An arginine on a helix of ribosome-binding factor A from Christensenella sits amid the site considered here, with charged neighbours to one side and a loop methionine and a strand tyrosine to the other. A 92-residue minibinder lays its helix across this surface. Every structure and outcome below is computed, and none rests on a binding measurement.

Target sequence: MATNRINRIDEEVKRALSEIIRNDVKDDRLSGMTTVTKVEITPDLKFGKVYVSVYGTEKEKRASIDALTHGASFIRMKLAGAVDLRRVPELAFVLDDSIEYSIKISKLIDDVNSKETK

Starting binder: ERKLKFNDVEAVLKREGNKIRFVLDIPKHGIRLEMELRIEGKKLKIKSVKIEREPKKKKDEEEPPDEFLINLALDHLRGFGFKDYDFEIEEN

Folding the sequences together gives this model.
Amino acid sequence: MATNRINRIDEEVKRALSEIIRNDVKDDRLSGMTTVTKVEITPDLKFGKVYVSVYGTEKEKRASIDALTHGASFIRMKLAGAVDLRRVPELAFVLDDSIEYSIKISKLIDDVNSKETK
Amino acid sequence: ERKLKFNDVEAVLKREGNKIRFVLDIPKHGIRLEMELRIEGKKLKIKSVKIEREPKKKKDEEEPPDEFLINLALDHLRGFGFKDYDFEIEEN
Repeated sequence: MATNRINRIDEEVKRALSEIIRNDVKDDRLSGMTTVTKVEITPDLKFGKVYVSVYGTEKEKRASIDALTHGASFIRMKLAGAVDLRRVPELAFVLDDSIEYSIKISKLIDDVNSKETK
Repeated sequence: ERKLKFNDVEAVLKREGNKIRFVLDIPKHGIRLEMELRIEGKKLKIKSVKIEREPKKKKDEEEPPDEFLINLALDHLRGFGFKDYDFEIEEN
């Protein structure tokens, strides 16, 4: 129960951030090849770490993180209006180098993919 | 029909009742993702995903993995007003 509540808060914030970044962030440094992969919010709701995956050069990856970090207070303001939380966390944006996504729909890809052999 | 342009990525959503056709077009990289979905309550059932990639003109250019493109598509769908929907694979 407690673990499920924290996971639900992380997912709610992730969904809101996805919308806010697409609709409200107007910074040319932010690559269109930028996606939110994971959000981790502290149990006291004081801080949130936002994992972001960016396709591109290292310069483009840093530029996207810089854009999100520059707009962090604005994004937090939008988040405050989008979620019903006791406390709205301060946001830190970090690159997700793992390239691991919680993808439940990879089975629907019609492309002919090689089976994993190792 | 709804269109969203986010820097170098273009997204188009067409809705016919409960059916959604969604296209994510990335001309700079020669990539196009098409997704067919069905609205069922507060769920979006994903019926199919099709990813088209142009033949290599630049042999040494690495391409984004399918999983990245799918997650990017879901982010755009959330931007079209579906952030409160659960995305599920349709099984019959």

That arginine is target R22, which initially forms a salt bridge with binder D75. Earlier in the binder helix, F68 nestles among target residues including M33, T35 and Y55. All changes are made in the binder, and each candidate is built from and compared with the incumbent, the best design so far.

The first candidate changes E to Q at position 61, a loop residue grazing target Y55, and R to Y at position 78, where the helical arginine lies against target R15 and S18, close to K14. Predicted binding is improved, and both changes are kept. Y78 retains the packing, while the backbones of binder K83 and Y85 gain hydrogen bonds to target R15, which loses its salt bridge to binder D86. Removing a positive charge from a positive patch probably helps, although the changes are not tested separately.

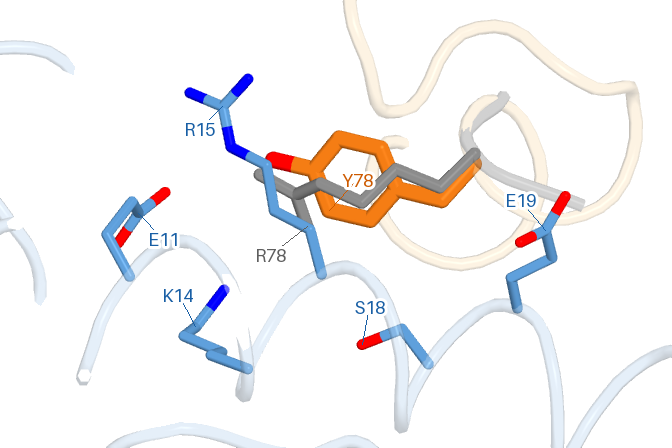
R to Y at position 78 near target K14, R15 and S18, with the old side chain gray, the new one orange and target residues blue. Here and below, any dashes link polar atoms that lie close in one sampled model; the text follows the consensus of the predictions, so the two can differ.

Next come E to S at position 10, a strand residue off the interface, and D to N at position 75. Besides pairing with target R22, the aspartate hydrogen-bonds to target S18, T35 and the V36 backbone. Predicted binding is greatly reduced, so the incumbent stays. Asparagine preserves those hydrogen bonds but loses R22, which points to the missing negative charge as the likely cost.

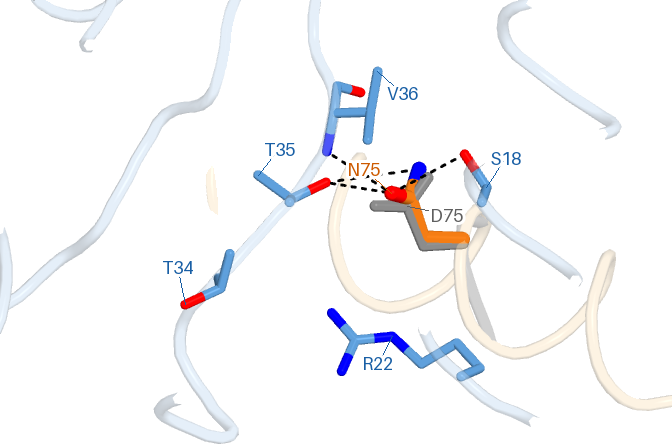
D to N at position 75, with target S18, R22, T35 and V36.

Y to L at position 78, which rests on target R15 and S18, is paired with E to S at position 91, a loop residue with no lasting contact. The pair is predicted to diminish binding and is dropped. Leucine reaches the same residues, but binder D75 no longer packs against target S18, nor binder K83 against target R15. A branched side chain may support this patch less well than tyrosine's flat ring.

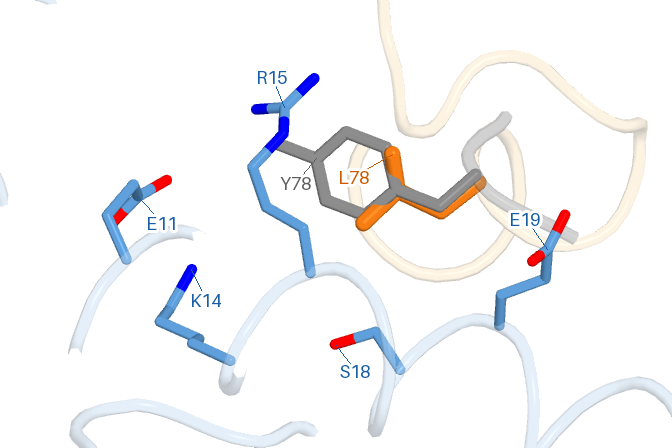
Y to L at position 78, beside target R15 and S18.

In the loop before the binder helix, a candidate changes E to S at position 63, which brushes target Y55, and P to E at position 65, which has no steady partner. Predicted binding is unchanged, and the incumbent remains. Neither new residue adds a contact, suggesting that these side chains contribute little, though some packing on target L108, I109 and V112 lapses elsewhere.

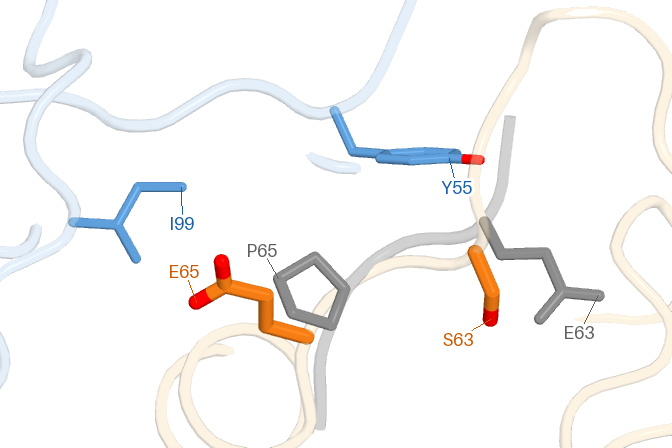
E to S at position 63 and P to E at position 65, with target Y55 and I99.

N to K at position 7 alters a loop residue that hydrogen-bonds to the target L30 backbone. With it comes G to A at position 79, in the helix, where the glycine backbone bonds to target N23. Together they are predicted to stabilize the complex, and both enter the incumbent. K7 bonds to the target D27 backbone and lies along L30 and G32, while A79 meets target E19 and R22. The added packing plausibly outweighs contacts lost at binder D75 and Y78, and alanine generally favors a helix, but the credit cannot be divided.

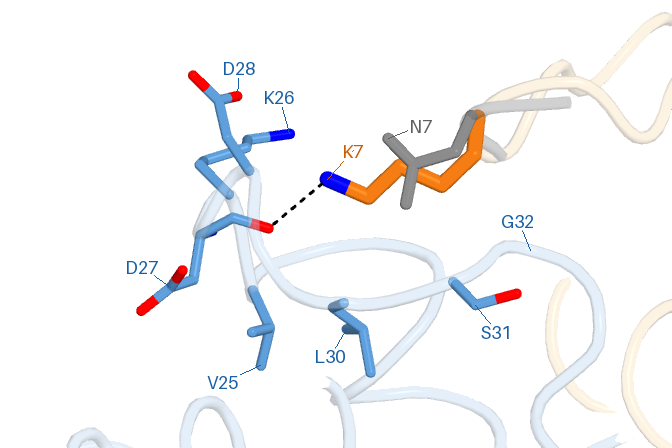
N to K at position 7, by target D27, L30 and G32.

Another candidate changes F to H at position 6, a strand residue set against target I21, R22, L30 and G32, and L to M at position 72, a helix residue skimming target R22 and G32 through T35. Predicted binding is reduced, and neither is kept. Histidine bonds to the target L30 backbone but leaves I21 and R22, and binder K7 trades its contacts for a bond to the target D28 backbone. M72 touches target M33. Losing phenylalanine's nonpolar packing is a likely cause.

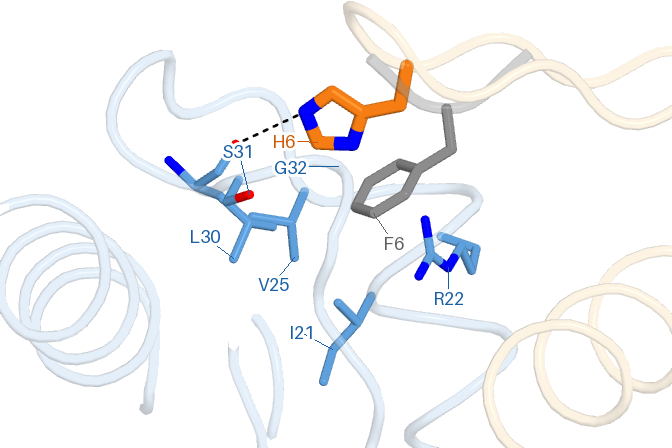
F to H at position 6, among target I21, R22, L30 and G32.

E to F at position 54, in a loop clear of the target, accompanies K to R at position 83, a loop residue that leans on target R15 and E19 and bonds to R15 through its backbone. This leaves predicted binding unchanged and the incumbent in place. Arginine adds a salt bridge to target E19, packing on A16 and a bond to the A82 backbone. Such polar gains may only repay the cost of shedding water.

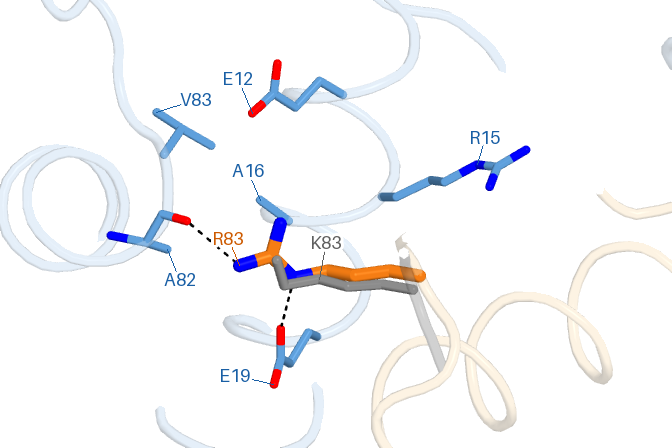
K to R at position 83, with target R15, A16, E19 and A82.

V to E at position 49 replaces a strand residue touching target L108, and A to K at position 79 replaces the methyl group next to target E19 and R22. The combination is predicted to destabilize the complex severely and is discarded. Glutamate finds no steady partner, while lysine contacts target R22 and hydrogen-bonds to N23. Either could be costly, since one puts charge at a hydrophobic contact and the other brings positive charge beside an arginine.

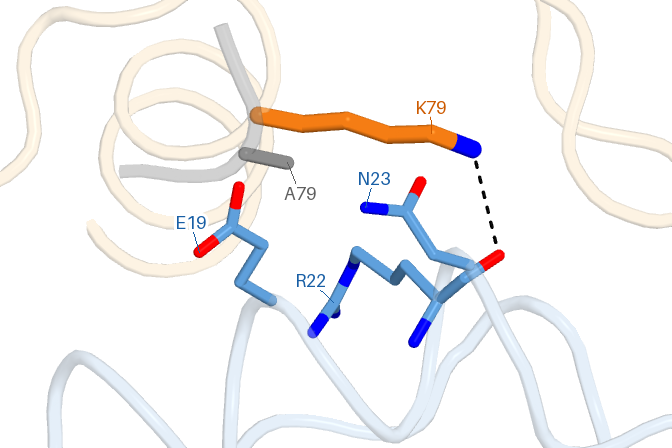
A to K at position 79, near target E19, R22 and N23.

L to M at position 72, in light contact around target M33, returns alongside Y to M at position 85, a loop residue whose backbone bonds to target R15. Predicted binding is unchanged, so neither is adopted. M72 again meets target M33, and M85 keeps the backbone bond, which needs no particular side chain. This suggests that histidine at position 6 caused the earlier loss.

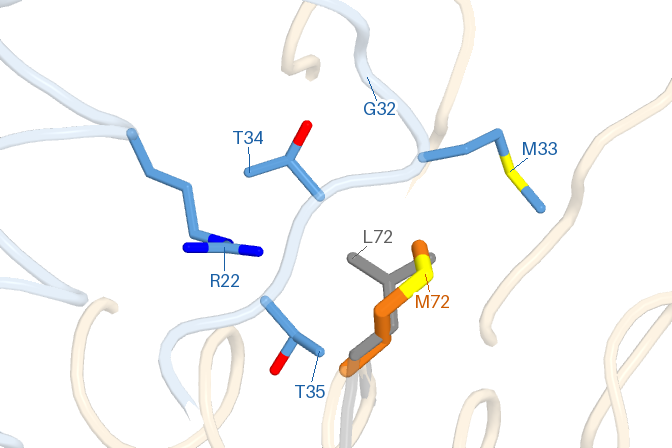
L to M at position 72, with target R22, M33 and T35.

H to F at position 76, a helix residue lying against target R22, is tried with K to R at position 83, the lysine beside target R15 and E19. The complex is predicted to be about as stable as before, and the incumbent holds. F76 keeps the R22 contact, and R83 again pairs with target E19. Either ring apparently serves at position 76.

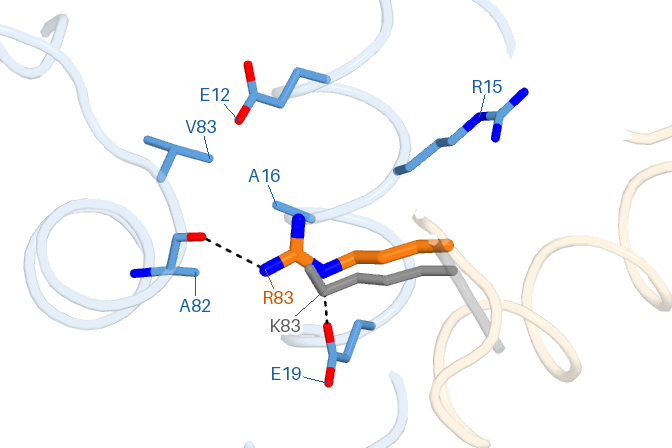
K to R at position 83, alongside target R15, E19 and A82.

Within the helix, a candidate changes E to Q at position 67, which touches target Y101, and Y to P at position 78, which touches target R15. These changes are predicted to diminish binding and are set aside. Q67 adds packing on target I105 and a bond to the I103 backbone, and P78 still meets R15. Proline lacks the amide hydrogen a helix uses, so distortion may outweigh those gains.

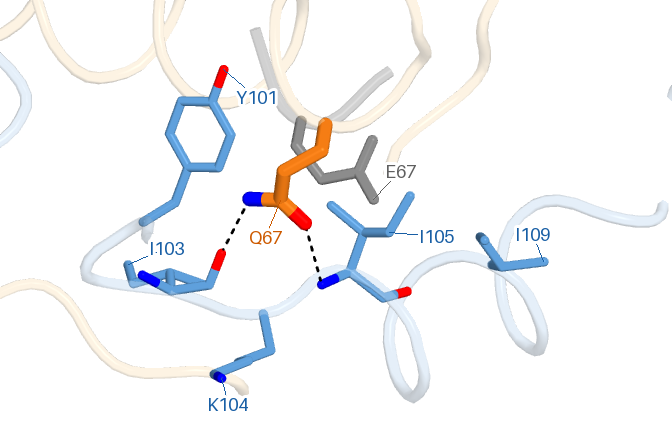
E to Q at position 67, near target Y101, I103 and I105.

L to V at position 4 shortens a strand residue just reaching target R22 and N23, while E to L at position 63 removes a charge at the fringe of target Y55. Predicted binding is reduced, and the incumbent stays. V4 has no lasting contact, and L63 still only grazes Y55. These small differences do not clearly explain the result.

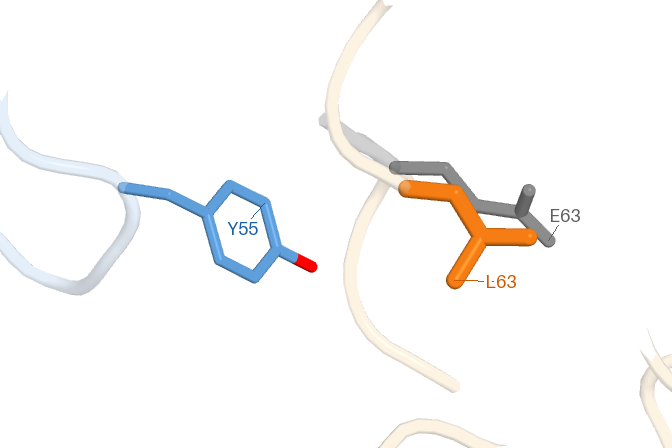
E to L at position 63, beside target Y55.

K to N at position 7 reverts the lysine that engages target D27, L30 and G32, and P to I at position 64 replaces a loop proline resting on target M33 and Y55. The candidate is predicted to destabilize the complex and is not retained. N7 returns to the target L30 backbone, and I64 holds Y55 but loses M33. Both changes give up packing, so either may contribute.

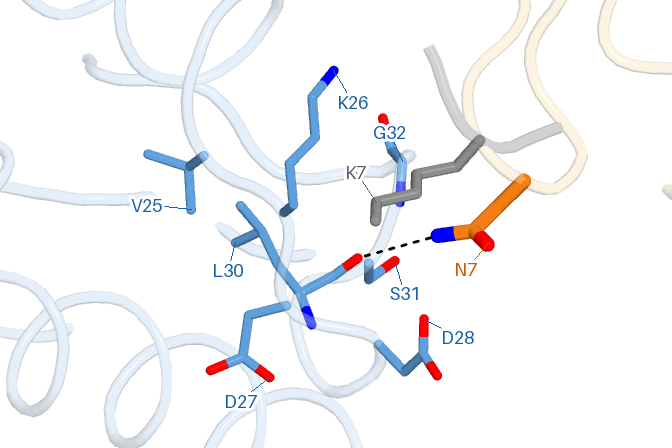
K to N at position 7, with target D27, L30 and G32.

L to I at position 74, a helix residue without a target partner, comes with Y to W at position 78, the ring on target R15. Predicted binding is reduced, so both are dropped. Tryptophan spans target K14 and R15, and binder D86 regains its salt bridge to R15, so the contacts do not account for the loss. The larger ring may fit awkwardly, or the beta-branched isoleucine may weaken the helix.

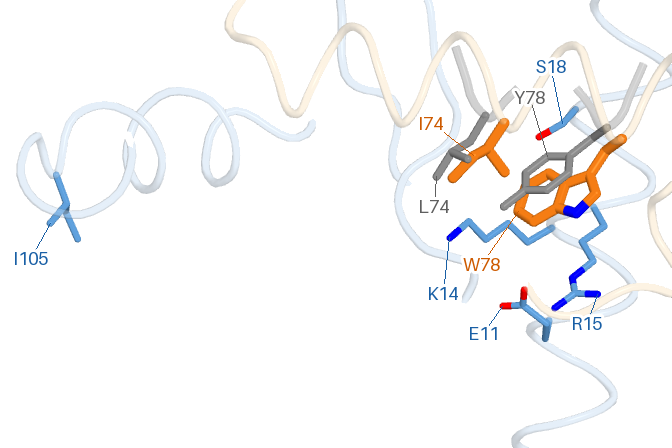
Y to W at position 78 and L to I at position 74, with target K14, R15 and I105.

A further candidate changes E to Q at position 63, at the edge of target Y55, and P to R at position 64, which covers target M33 and Y55. It is predicted to diminish binding, and the incumbent stands. Q63 makes no steady contact, R64 keeps only Y55, and binder E62 loses its backbone bond to that tyrosine. Proline probably both packs here and shapes the loop.

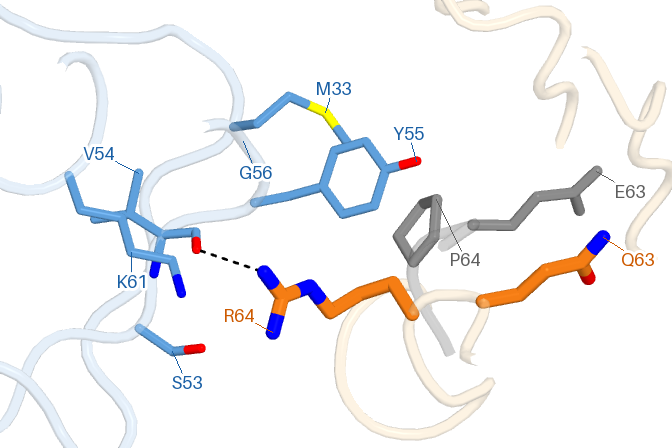
P to R at position 64 and E to Q at position 63, by target M33 and Y55.

E to I at position 63, marginally touching target Y55, is combined with D to W at position 75, the aspartate linking target S18, T35 and R22. Predicted binding is sharply reduced, and the pair is rejected. I63 remains marginal. Tryptophan presses against target S18, I21, T35 and V36, but the hydrogen bonds and salt bridge vanish. Bulk seems a poor substitute for that polar network.

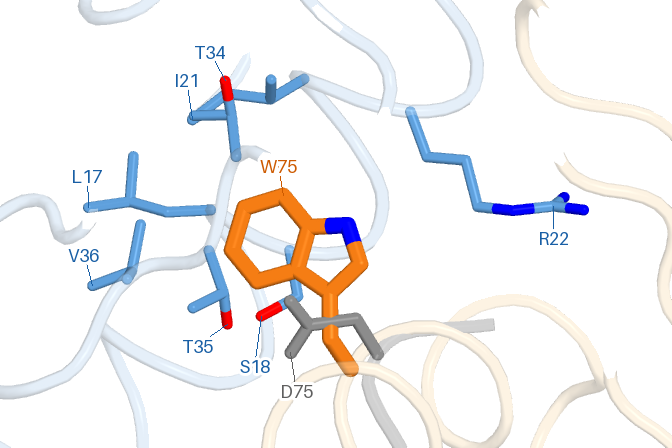
D to W at position 75, among target S18, I21, R22 and T35.

P to H at position 64, over target M33 and Y55, is joined by E to D at position 67, against target Y101. The changes are predicted to destabilize the complex and are not carried forward. Neither new residue holds a contact, and binder E62 swaps its backbone bond to target Y55 for packing. The loop may again miss its proline, and aspartate may be too short to reach Y101.

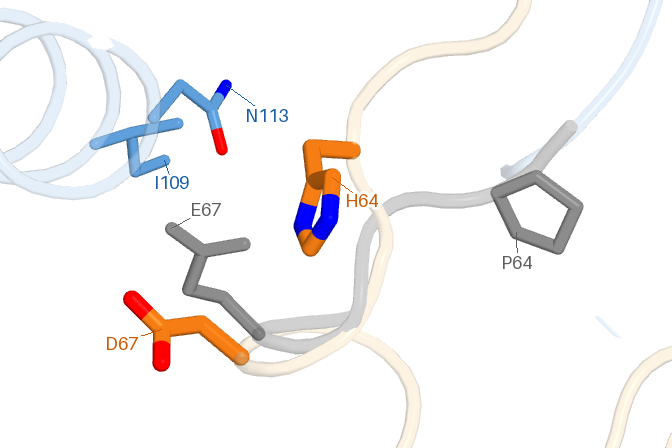
P to H at position 64 and E to D at position 67, with the old binder laid onto the new pose and target I109 and N113 drawn.

On a binder strand, S to Y at position 48, which has no steady contact, goes with V to I at position 49, which meets target L108. Predicted binding is unchanged, and the incumbent is kept. Y48 finds no partner, while I49 shifts to target V112. One hydrophobic contact appears to replace another.

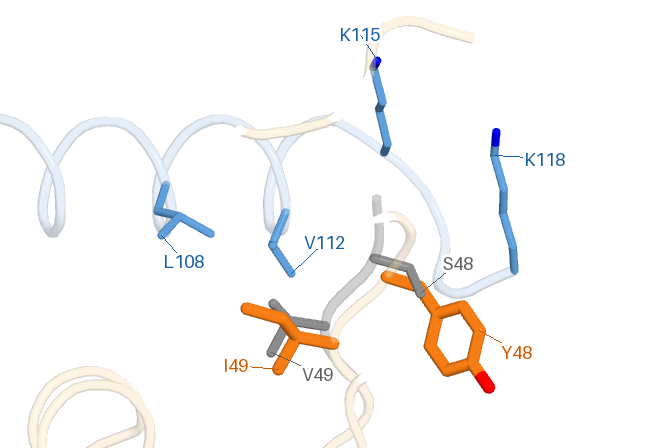
V to I at position 49 and S to Y at position 48, near target L108 and V112.

K to Q at position 56, a loop residue brushing target Y55, is paired with L to F at position 72, loosely adjoining target R22 and G32 through T35. Predicted binding is reduced, and neither is adopted. Q56 has no lasting contact. F72 presses on target R22, G32, M33 and T34, while binder V9 loses G32. The rigid ring may crowd a space that accommodates leucine or flexible methionine.

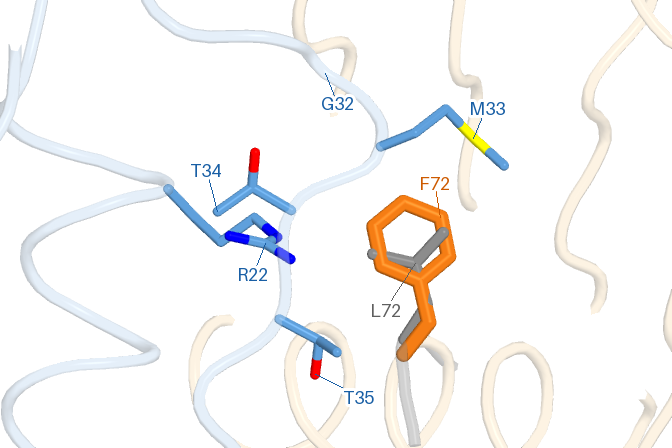
L to F at position 72, with target R22, G32, M33 and T34.

The best design overall carries N to K at position 7, E to Q at position 61, R to Y at position 78 and G to A at position 79. Its predicted binding is greatly improved over the start, and its interface is modelled with confidence.

Final binder: ERKLKFKDVEAVLKREGNKIRFVLDIPKHGIRLEMELRIEGKKLKIKSVKIEREPKKKKDQEEPPDEFLINLALDHLYAFGFKDYDFEIEEN

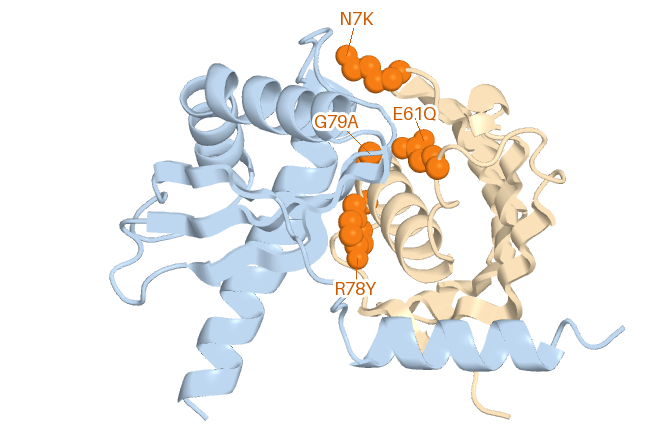
The whole final complex, with the target pale blue, the binder pale orange and side chains that differ from the start as orange spheres.

Against this target, the predictions favor a polar centre flanked by close packing. At the centre they prefer aspartate at binder position 75, pairing with target R22 and hydrogen-bonding to S18 and T35. Binder F6 and K7 suit the target loop around L30 and G32, and binder P64 suits target M33 and Y55. Binder F68 packs on that same patch and N71 bonds to target T35 and V36, though neither is varied. The favored designs also have uncharged tyrosine at position 78 against target R15, a small alanine at 79, leucine or methionine at 72, and a hydrophobic residue at 49 facing target L108 or V112.

Because the changes come in pairs, each preference is an inference. On that basis, the predictions argue against losing the charge at position 75 or the proline at 64, placing positive charge at 78 or 79, putting proline in the helix at 78, making 6 or 49 polar, and fitting larger rings at 72 or 78 merely to add contacts.